Student: The target is a Bet v I/Major latex protein domain-containing protein from Stephania: MAQLTRPHQHVLEAEYEVKWAANKFYNFVKNNFSMLPKIFPYVNKREVVEGDGESVGSVIRWEYLLGPNVLVGKEKITKIDDANMSFTNELMQGSDALKTLKSIAFKTSVIPKATGGSVLKWSIMYEKLNEADASDPYHYFDFCKSMSAAFDSHFRNTN

The starting minibinder is: SLFFDDADAEAALRELARRFPDNPQFRRLYSILRRLLRDAGGRFELAEDENGNPYLRLTTSDGTTYTLSASDAEDDDGSTTVTLRIRFRSRARR

Folding the sequences together gives this model.
């Protein structure tokens, strides 16, 4: 019998196919994540709050547009797994997105395709404060699609 | 699998509801589908994966292909993981 008070774990997954080799594109995405305010119109500001902004434990404050809303949030880098071409960021308490969610984390990964090219994959892992709440963060699908297109375009223009 | 032309978006949504009545994953897919269909139109493929979970593939007029699916999995501690997957593929525009 499931625990009556335990929230469900939810995952949204968005995948964007590109023609680029996985390792090269992964390194580009990881190394240019800090450039989002310059290359992507839906991220307005990035500020390193703690650490060097690149290593596990670094905390970054972001201002971004999600659907009709401007959100501010602090995000901690909690994992970097270069061998599997992935990294994970978790939103910290006080972030606007956590007004309706108990937790939300983002895993960015690049997966090689057997047919050539690769897939930029976003895994959005969250728990709701109230499981009856219909406020799943679906706007992140559009956000991830647009962000993927920005990285794809800038990789093409600089490689 | 079933195919629908963009003039039949409501038929696609009715068939999804008929196949997966009262399914929580359907409600999640439904809201995404309504948003995508409002502006895009396209061709739909509605099917089930190997585990009986619904998936839909939509190609919009700009050539972007969306694959939408939902699944539940029960974890070892009795909690449930719900996965909504959406995959983007753009035609010849990279």
């Amino acid at each position: 019998m499931a625990q009556l008070t335990r929230p469900h774990q939810h995952v949204l997954e968005a995948e964007y196919e590109v023609k680029w080799a996985a390792n090269k594109f992964y390194n580009f995405v990881k190394n240019n994540f800090s450039m989002l305010p310059k290359i992507f119109p839906y991220v307005n500001k990035r500020e390193v709050v703690e650490g060097d902004g690149e290593s596990v434990g670094s905390v970054i404050r972001w201002e971004y547009l999600l659907g009709p809303n401007v959100l501010v949030g602090k995000e901690k880098i909690t994992k970097i797994d270069d061998a599997n071409m992935s990294f994970t960021n978790e939103l910290m308490q006080g972030s606007d997105a956590l007004k309706t969610l108990k937790s939300i984390a983002f895993k960015t990964s690049v997966i090689p395709k057997a047919t050539g090219g690769s897939v930029l994959k976003w895994s959005i892992m969250y728990e709701k404060l109230n499981e009856a709440d219909a406020s799943d963060p679906y706007h992140y699908f559009d956000f991830c699609k647009s962000m993927s297109a920005a990285f794809d375009s800038h990789f093409r223009n600089t490689n | 699998s079933l195919f629908f032309d963009d003039a039949d978006a409501e038929a696609a949504l009715r068939e999804l509801a008929r196949r997966f009545p009262d399914n929580p994953q359907f409600r999640r897919l439904y809201s995404i589908l309504r948003r995508l269909l409002r502006d895009a139109g396209g061709r739909f493929e509605l099917a089930e994966d190997e585990n009986g979970n619904p998936y839909l593939r939509l190609t919009t007029s700009d050539g972007t292909t969306y694959t939408l699916s939902a699944s539940d999995a029960e974890d070892d501690d009795g909690s449930t993981t719900v996965t909504l997957r959406i995959r983007f593929r753009s035609r010849a525009r990279r």

Tutor: Every effect described here rests on how a predicted structure's interface is rated, so structures and outcomes alike are computed, not measured.

Student: What does p.Arg85Gln do to the binder?

Tutor: It is expected to reduce affinity. Arg85, in the binder's fifth strand, forms salt bridges with target Glu13 and Glu15. Neutral glutamine cannot, which may explain the loss, though the mutant's placement is too uncertain to read contacts.

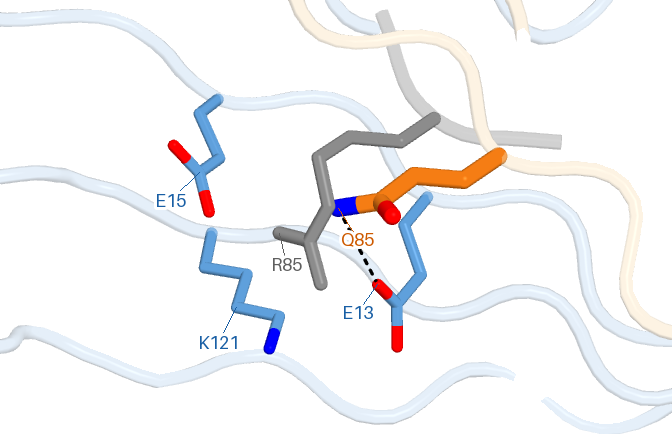
Position 85 in p.Arg85Gln with target Glu13, Glu15 and Lys121; old side chains are gray, new ones orange and target residues blue. In every panel, a dashed line is a polar contact in that particular model; the text counts only contacts that most of the models share.

Student: And p.Asp75Ser, p.Arg87Asn and p.Phe88Trp together?

Tutor: The predicted effect is negative, again without a reliable pose. In the parent sequence, Asp75 has no steady contact, Arg87 pairs with target Glu15, and Phe88 nestles against target Ala14, Glu15, Tyr16 and Lys145. Lost charge or added bulk could be responsible.

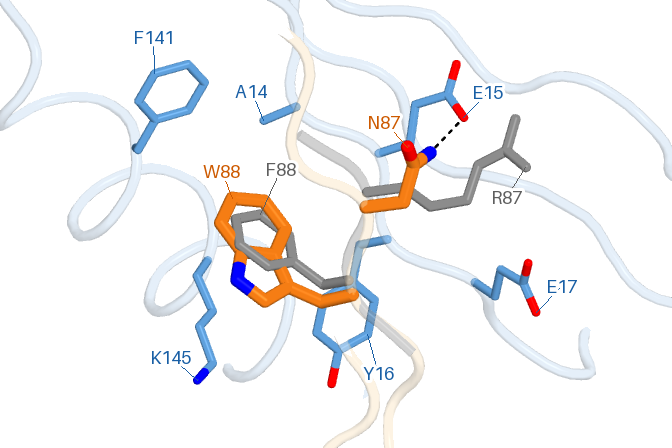
The substitutions p.Phe88Trp and p.Arg87Asn near target Ala14 to Glu17, Phe141 and Lys145.

Student: What about p.Ile86Val?

Tutor: Predicted affinity hardly moves. The smaller valine, also well suited to strands, keeps the backbone hydrogen bonds to target Glu13 and Glu15 and still touches target Phe141. The parent sequence stays.

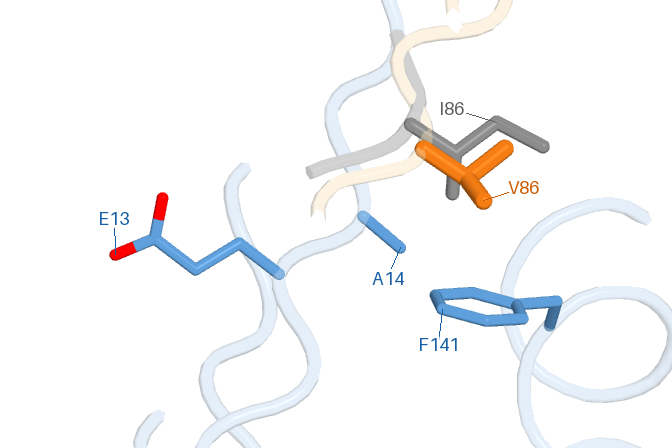
The p.Ile86Val site beside target Glu13, Ala14 and Phe141.

Student: How does p.Gly78Lys fare?

Tutor: Its predicted effect is neutral, so it is not kept. Glycine, early in the fifth strand, has no stable contact, and lysine only grazes target Arg6 and Pro7. Neighbors gain hydrogen bonds to that arginine, perhaps offsetting losses at target Glu15 and Glu17.

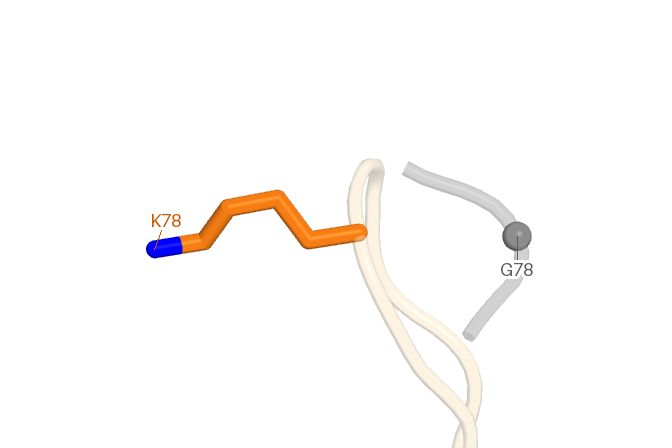
The p.Gly78Lys site, old binder overlaid on the new pose, with no target residue close enough to draw.

Student: And p.Tyr66Thr, in the fourth strand?

Tutor: No real change in affinity is expected. Tyrosine lies against target Lys145 and hydrogen-bonds to it, while the shorter threonine loses touch. That contact appears dispensable, but the parent sequence stands.

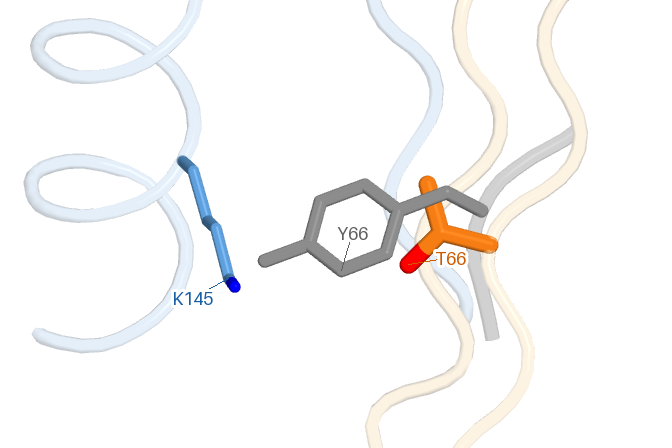
The p.Tyr66Thr site with target Lys145.

Student: What happens with p.Asp77Glu?

Tutor: The prediction is essentially level, and aspartate remains. This loop residue only brushes target Arg6, and glutamate makes no lasting contact, so little seems at stake.

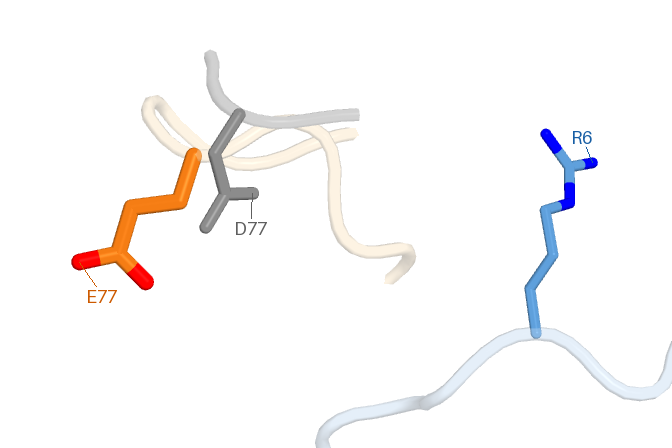
The p.Asp77Glu site near target Arg6.

Student: And p.Arg94Asn?

Tutor: Expected affinity is about the same. Neither residue at the binder's C-terminus engages the target steadily, and arginine stays.

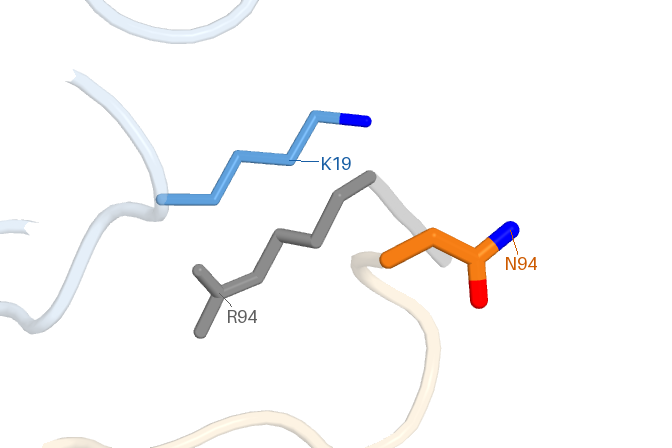
The p.Arg94Asn site near target Lys19, old binder overlaid on the new pose.

Student: What does p.Thr83Met do?

Tutor: It leaves predicted affinity much as it was. Threonine, in the fifth strand, rests on target Glu13. The longer methionine also reaches target Val11, without evident benefit, and is not adopted.

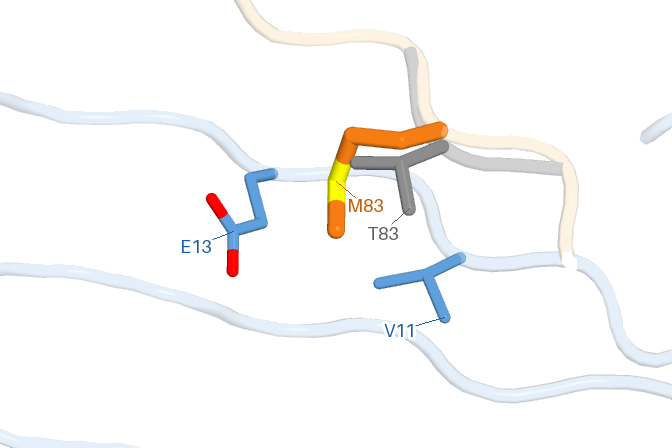
The p.Thr83Met site with target Val11 and Glu13.

Student: How about p.Ser90Pro?

Tutor: This is expected to enhance affinity. Serine, in the loop after the fifth strand, scarcely meets target Tyr16, whereas proline sits against it. Proline's nonpolar ring suits an aromatic neighbor and may also stiffen the loop. This mutant becomes the parent sequence.

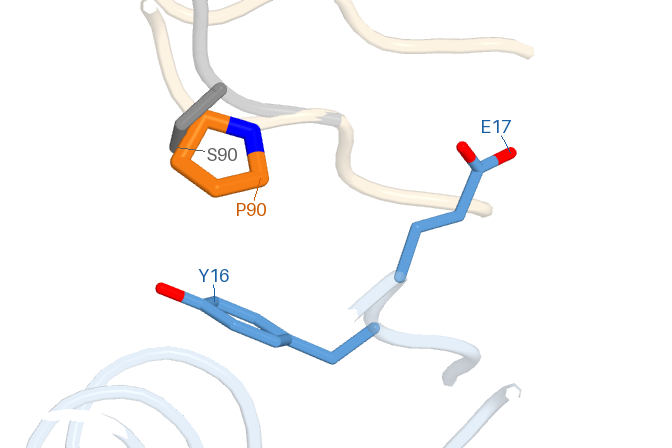
The p.Ser90Pro site beside target Tyr16 and Glu17.

Student: And p.Arg85Pro?

Tutor: The predicted effect is strongly negative, and no trustworthy pose emerges. Like glutamine, proline gives up arginine's salt bridge to target Glu13. It also lacks a backbone amide hydrogen, so it probably distorts the strand that pairs with the target.

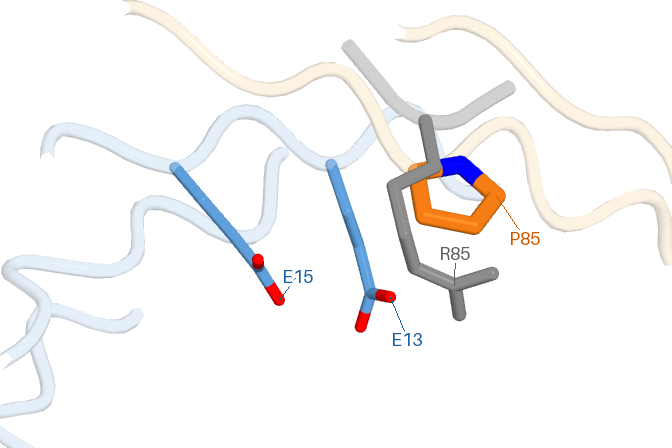
The p.Arg85Pro site with target Glu13 and Glu15.

Student: What about combining p.Asp77Asn, p.Thr80Ile and p.Arg89Met?

Tutor: Together they are expected to reduce affinity. Asn77 loses a faint contact with target Arg6. Ile80 reaches that arginine and still touches target His8, but drops a backbone hydrogen bond to target Pro7. Met89 lies on target Glu17 without the former salt bridge. No single substitution can be blamed.

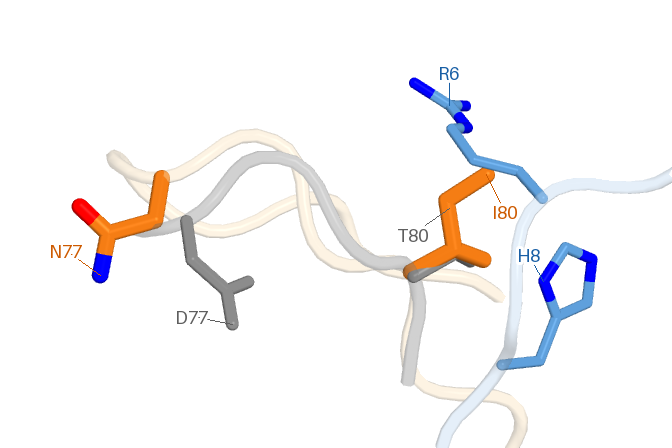
The substitutions p.Thr80Ile and p.Asp77Asn near target Arg6 and His8.

Student: And p.Ala7Glu?

Tutor: Its predicted effect is positive, and it joins the parent sequence. The contacts do not explain why: neither residue at this loop position touches the target steadily, and binder Arg89 even loses its salt bridge to target Glu17.

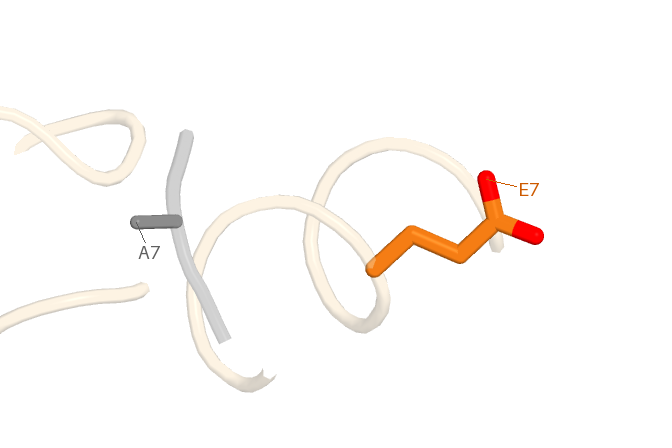
The p.Ala7Glu site, old binder overlaid on the new pose, with no target residue close enough to draw.

Student: What comes of p.Pro24Gly, p.Thr83Val and p.Phe88Met?

Tutor: Affinity is expected to rise, and all three are carried forward. Position 24, in the second helix, stays out of contact. Val83 touches target Glu13 but no longer Val11. Met88 preserves the backbone bonds and the packing with target Ala14, Tyr16 and Lys145, and adds Phe141. Binder Arg28 also gains a hydrogen bond to target Tyr126. Flexible methionine may fit better between the target's strand and helix, but the credit belongs to the set.

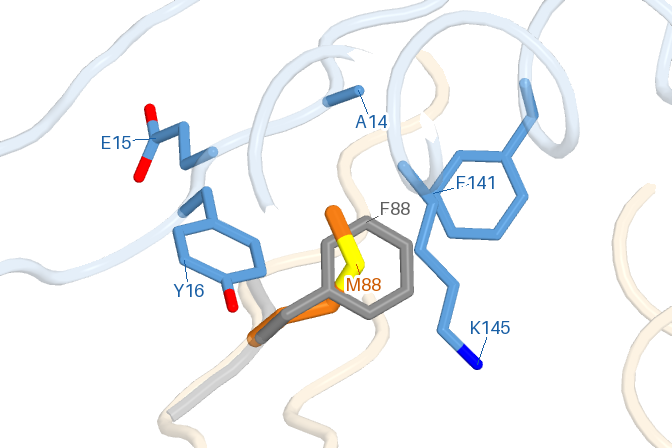
The p.Phe88Met site among target Ala14, Glu15, Tyr16, Phe141 and Lys145.

Student: How does p.Thr81Ile compare?

Tutor: It is expected to reduce affinity sharply. Threonine, in the fifth strand, rests on target Gln9, while isoleucine only skims Gln9 and Val11. Farther away, binder Arg28 loses hydrogen bonds to target Tyr126 and Tyr138, and binder Ile32 leaves target Phe141. A larger, nonpolar side chain here may unsettle the wider fit.

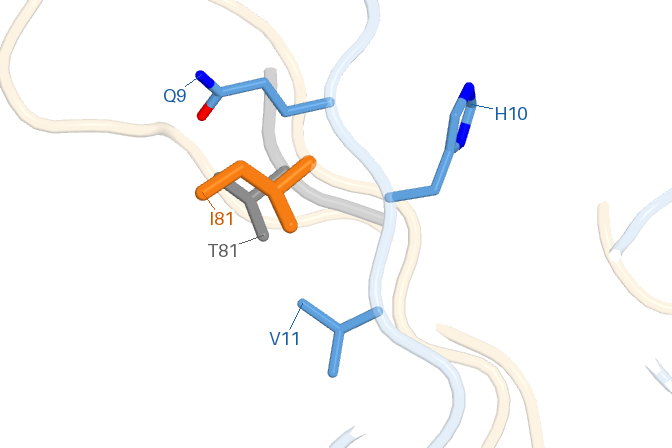
The p.Thr81Ile site beside target Gln9, His10 and Val11.

Student: And p.Pro21Ala?

Tutor: The predicted effect is negligible. Neither residue in this loop makes steady target contact, and proline is retained.

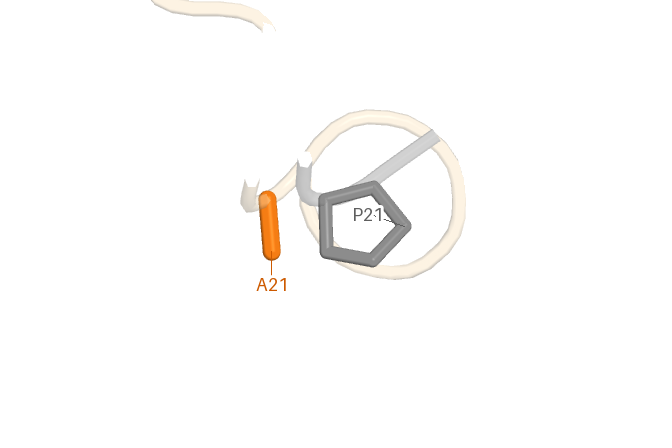
The p.Pro21Ala site, with no target residue close enough to draw.

Student: What about p.Ile86Val, p.Met88Phe and p.Pro90Asp together?

Tutor: A large drop in affinity is predicted. Val86 keeps target Phe141 but loses Tyr138. Phe88 still packs broadly but lacks the backbone bond to target Glu17. Asp90 abandons proline's contacts with target Tyr16 and Glu17, possibly repelled by the glutamate. Valine was neutral earlier and proline helpful, which casts suspicion on Asp90 without isolating it.

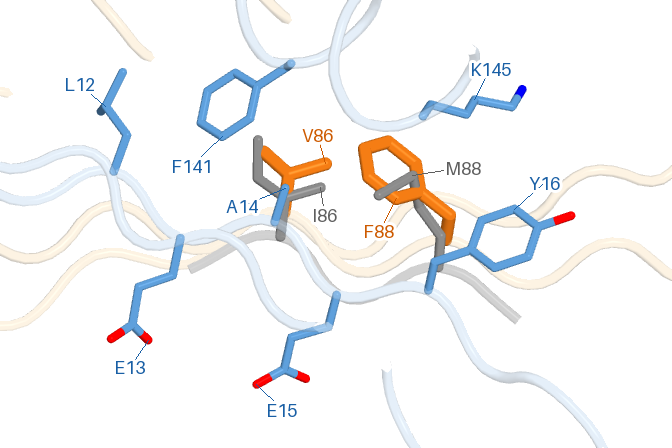
The substitutions p.Met88Phe and p.Ile86Val near target Leu12 to Tyr16, Phe141 and Lys145.

Student: And p.Arg28Glu?

Tutor: The predicted effect is negative. Arginine, in the second helix, sits near the like-charged target Lys128, but pairs with target Asp136 and hydrogen-bonds to His10, Tyr126 and Tyr138. Glutamate trades these for a salt bridge to Lys128. The pose shifts, pulling binder Ile32 off target Tyr138 and Phe141, and binder Arg35 from target Asp142 to Asp136. Arginine's network seems to outweigh its one repulsion.

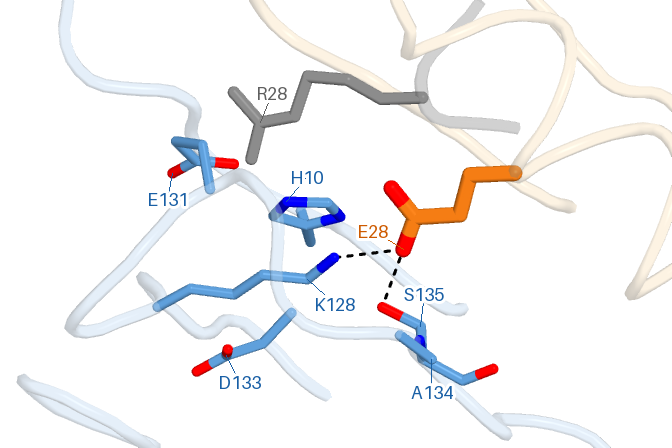
The p.Arg28Glu site near target His10, Lys128 and Glu131, old binder overlaid on the new pose.

Student: Which design is best overall?

Tutor: The one carrying p.Ala7Glu, p.Pro24Gly, p.Thr83Val, p.Phe88Met and p.Ser90Pro. Its interface is confidently modelled, and its predicted affinity is far above the start: SLFFDDEDAEAALRELARRFPDNGQFRRLYSILRRLLRDAGGRFELAEDENGNPYLRLTTSDGTTYTLSASDAEDDDGSTTVVLRIRMRPRARR

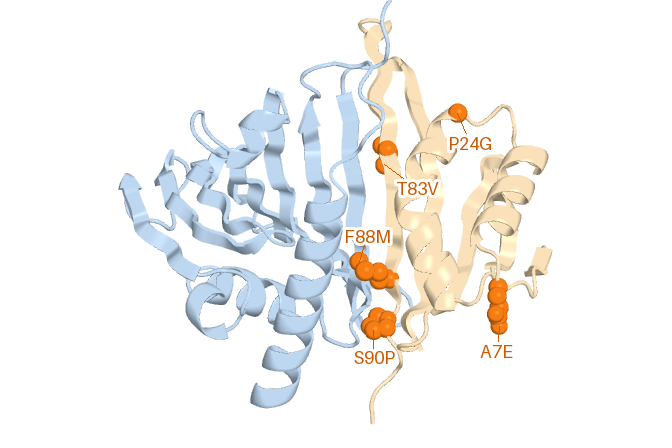
The final complex, target pale blue and binder pale orange, with side chains that differ from the start as orange spheres.

Student: What does this target want from a binder?

Tutor: The predictions favor a strand whose backbone pairs with target Gln9 to Glu17, through binder positions 82, 84, 86 and 88. Nonpolar side chains at 84, 86 and 88 cover target Leu12, Ala14, Tyr16 and Phe141, while arginines at 85 and 87 complement the target's glutamates. Threonine is favored at 81, and proline at 90 against target Tyr16.

From the binder's helix, they favor Arg28 by target Asp136, with Ile32 on target Tyr138 and Phe141 and Arg35 at target Asp142, although those two were never varied. They argue against losing the charge at 85, especially to proline, against isoleucine at 81 or glutamate at 28, and more tentatively against aspartate at 90.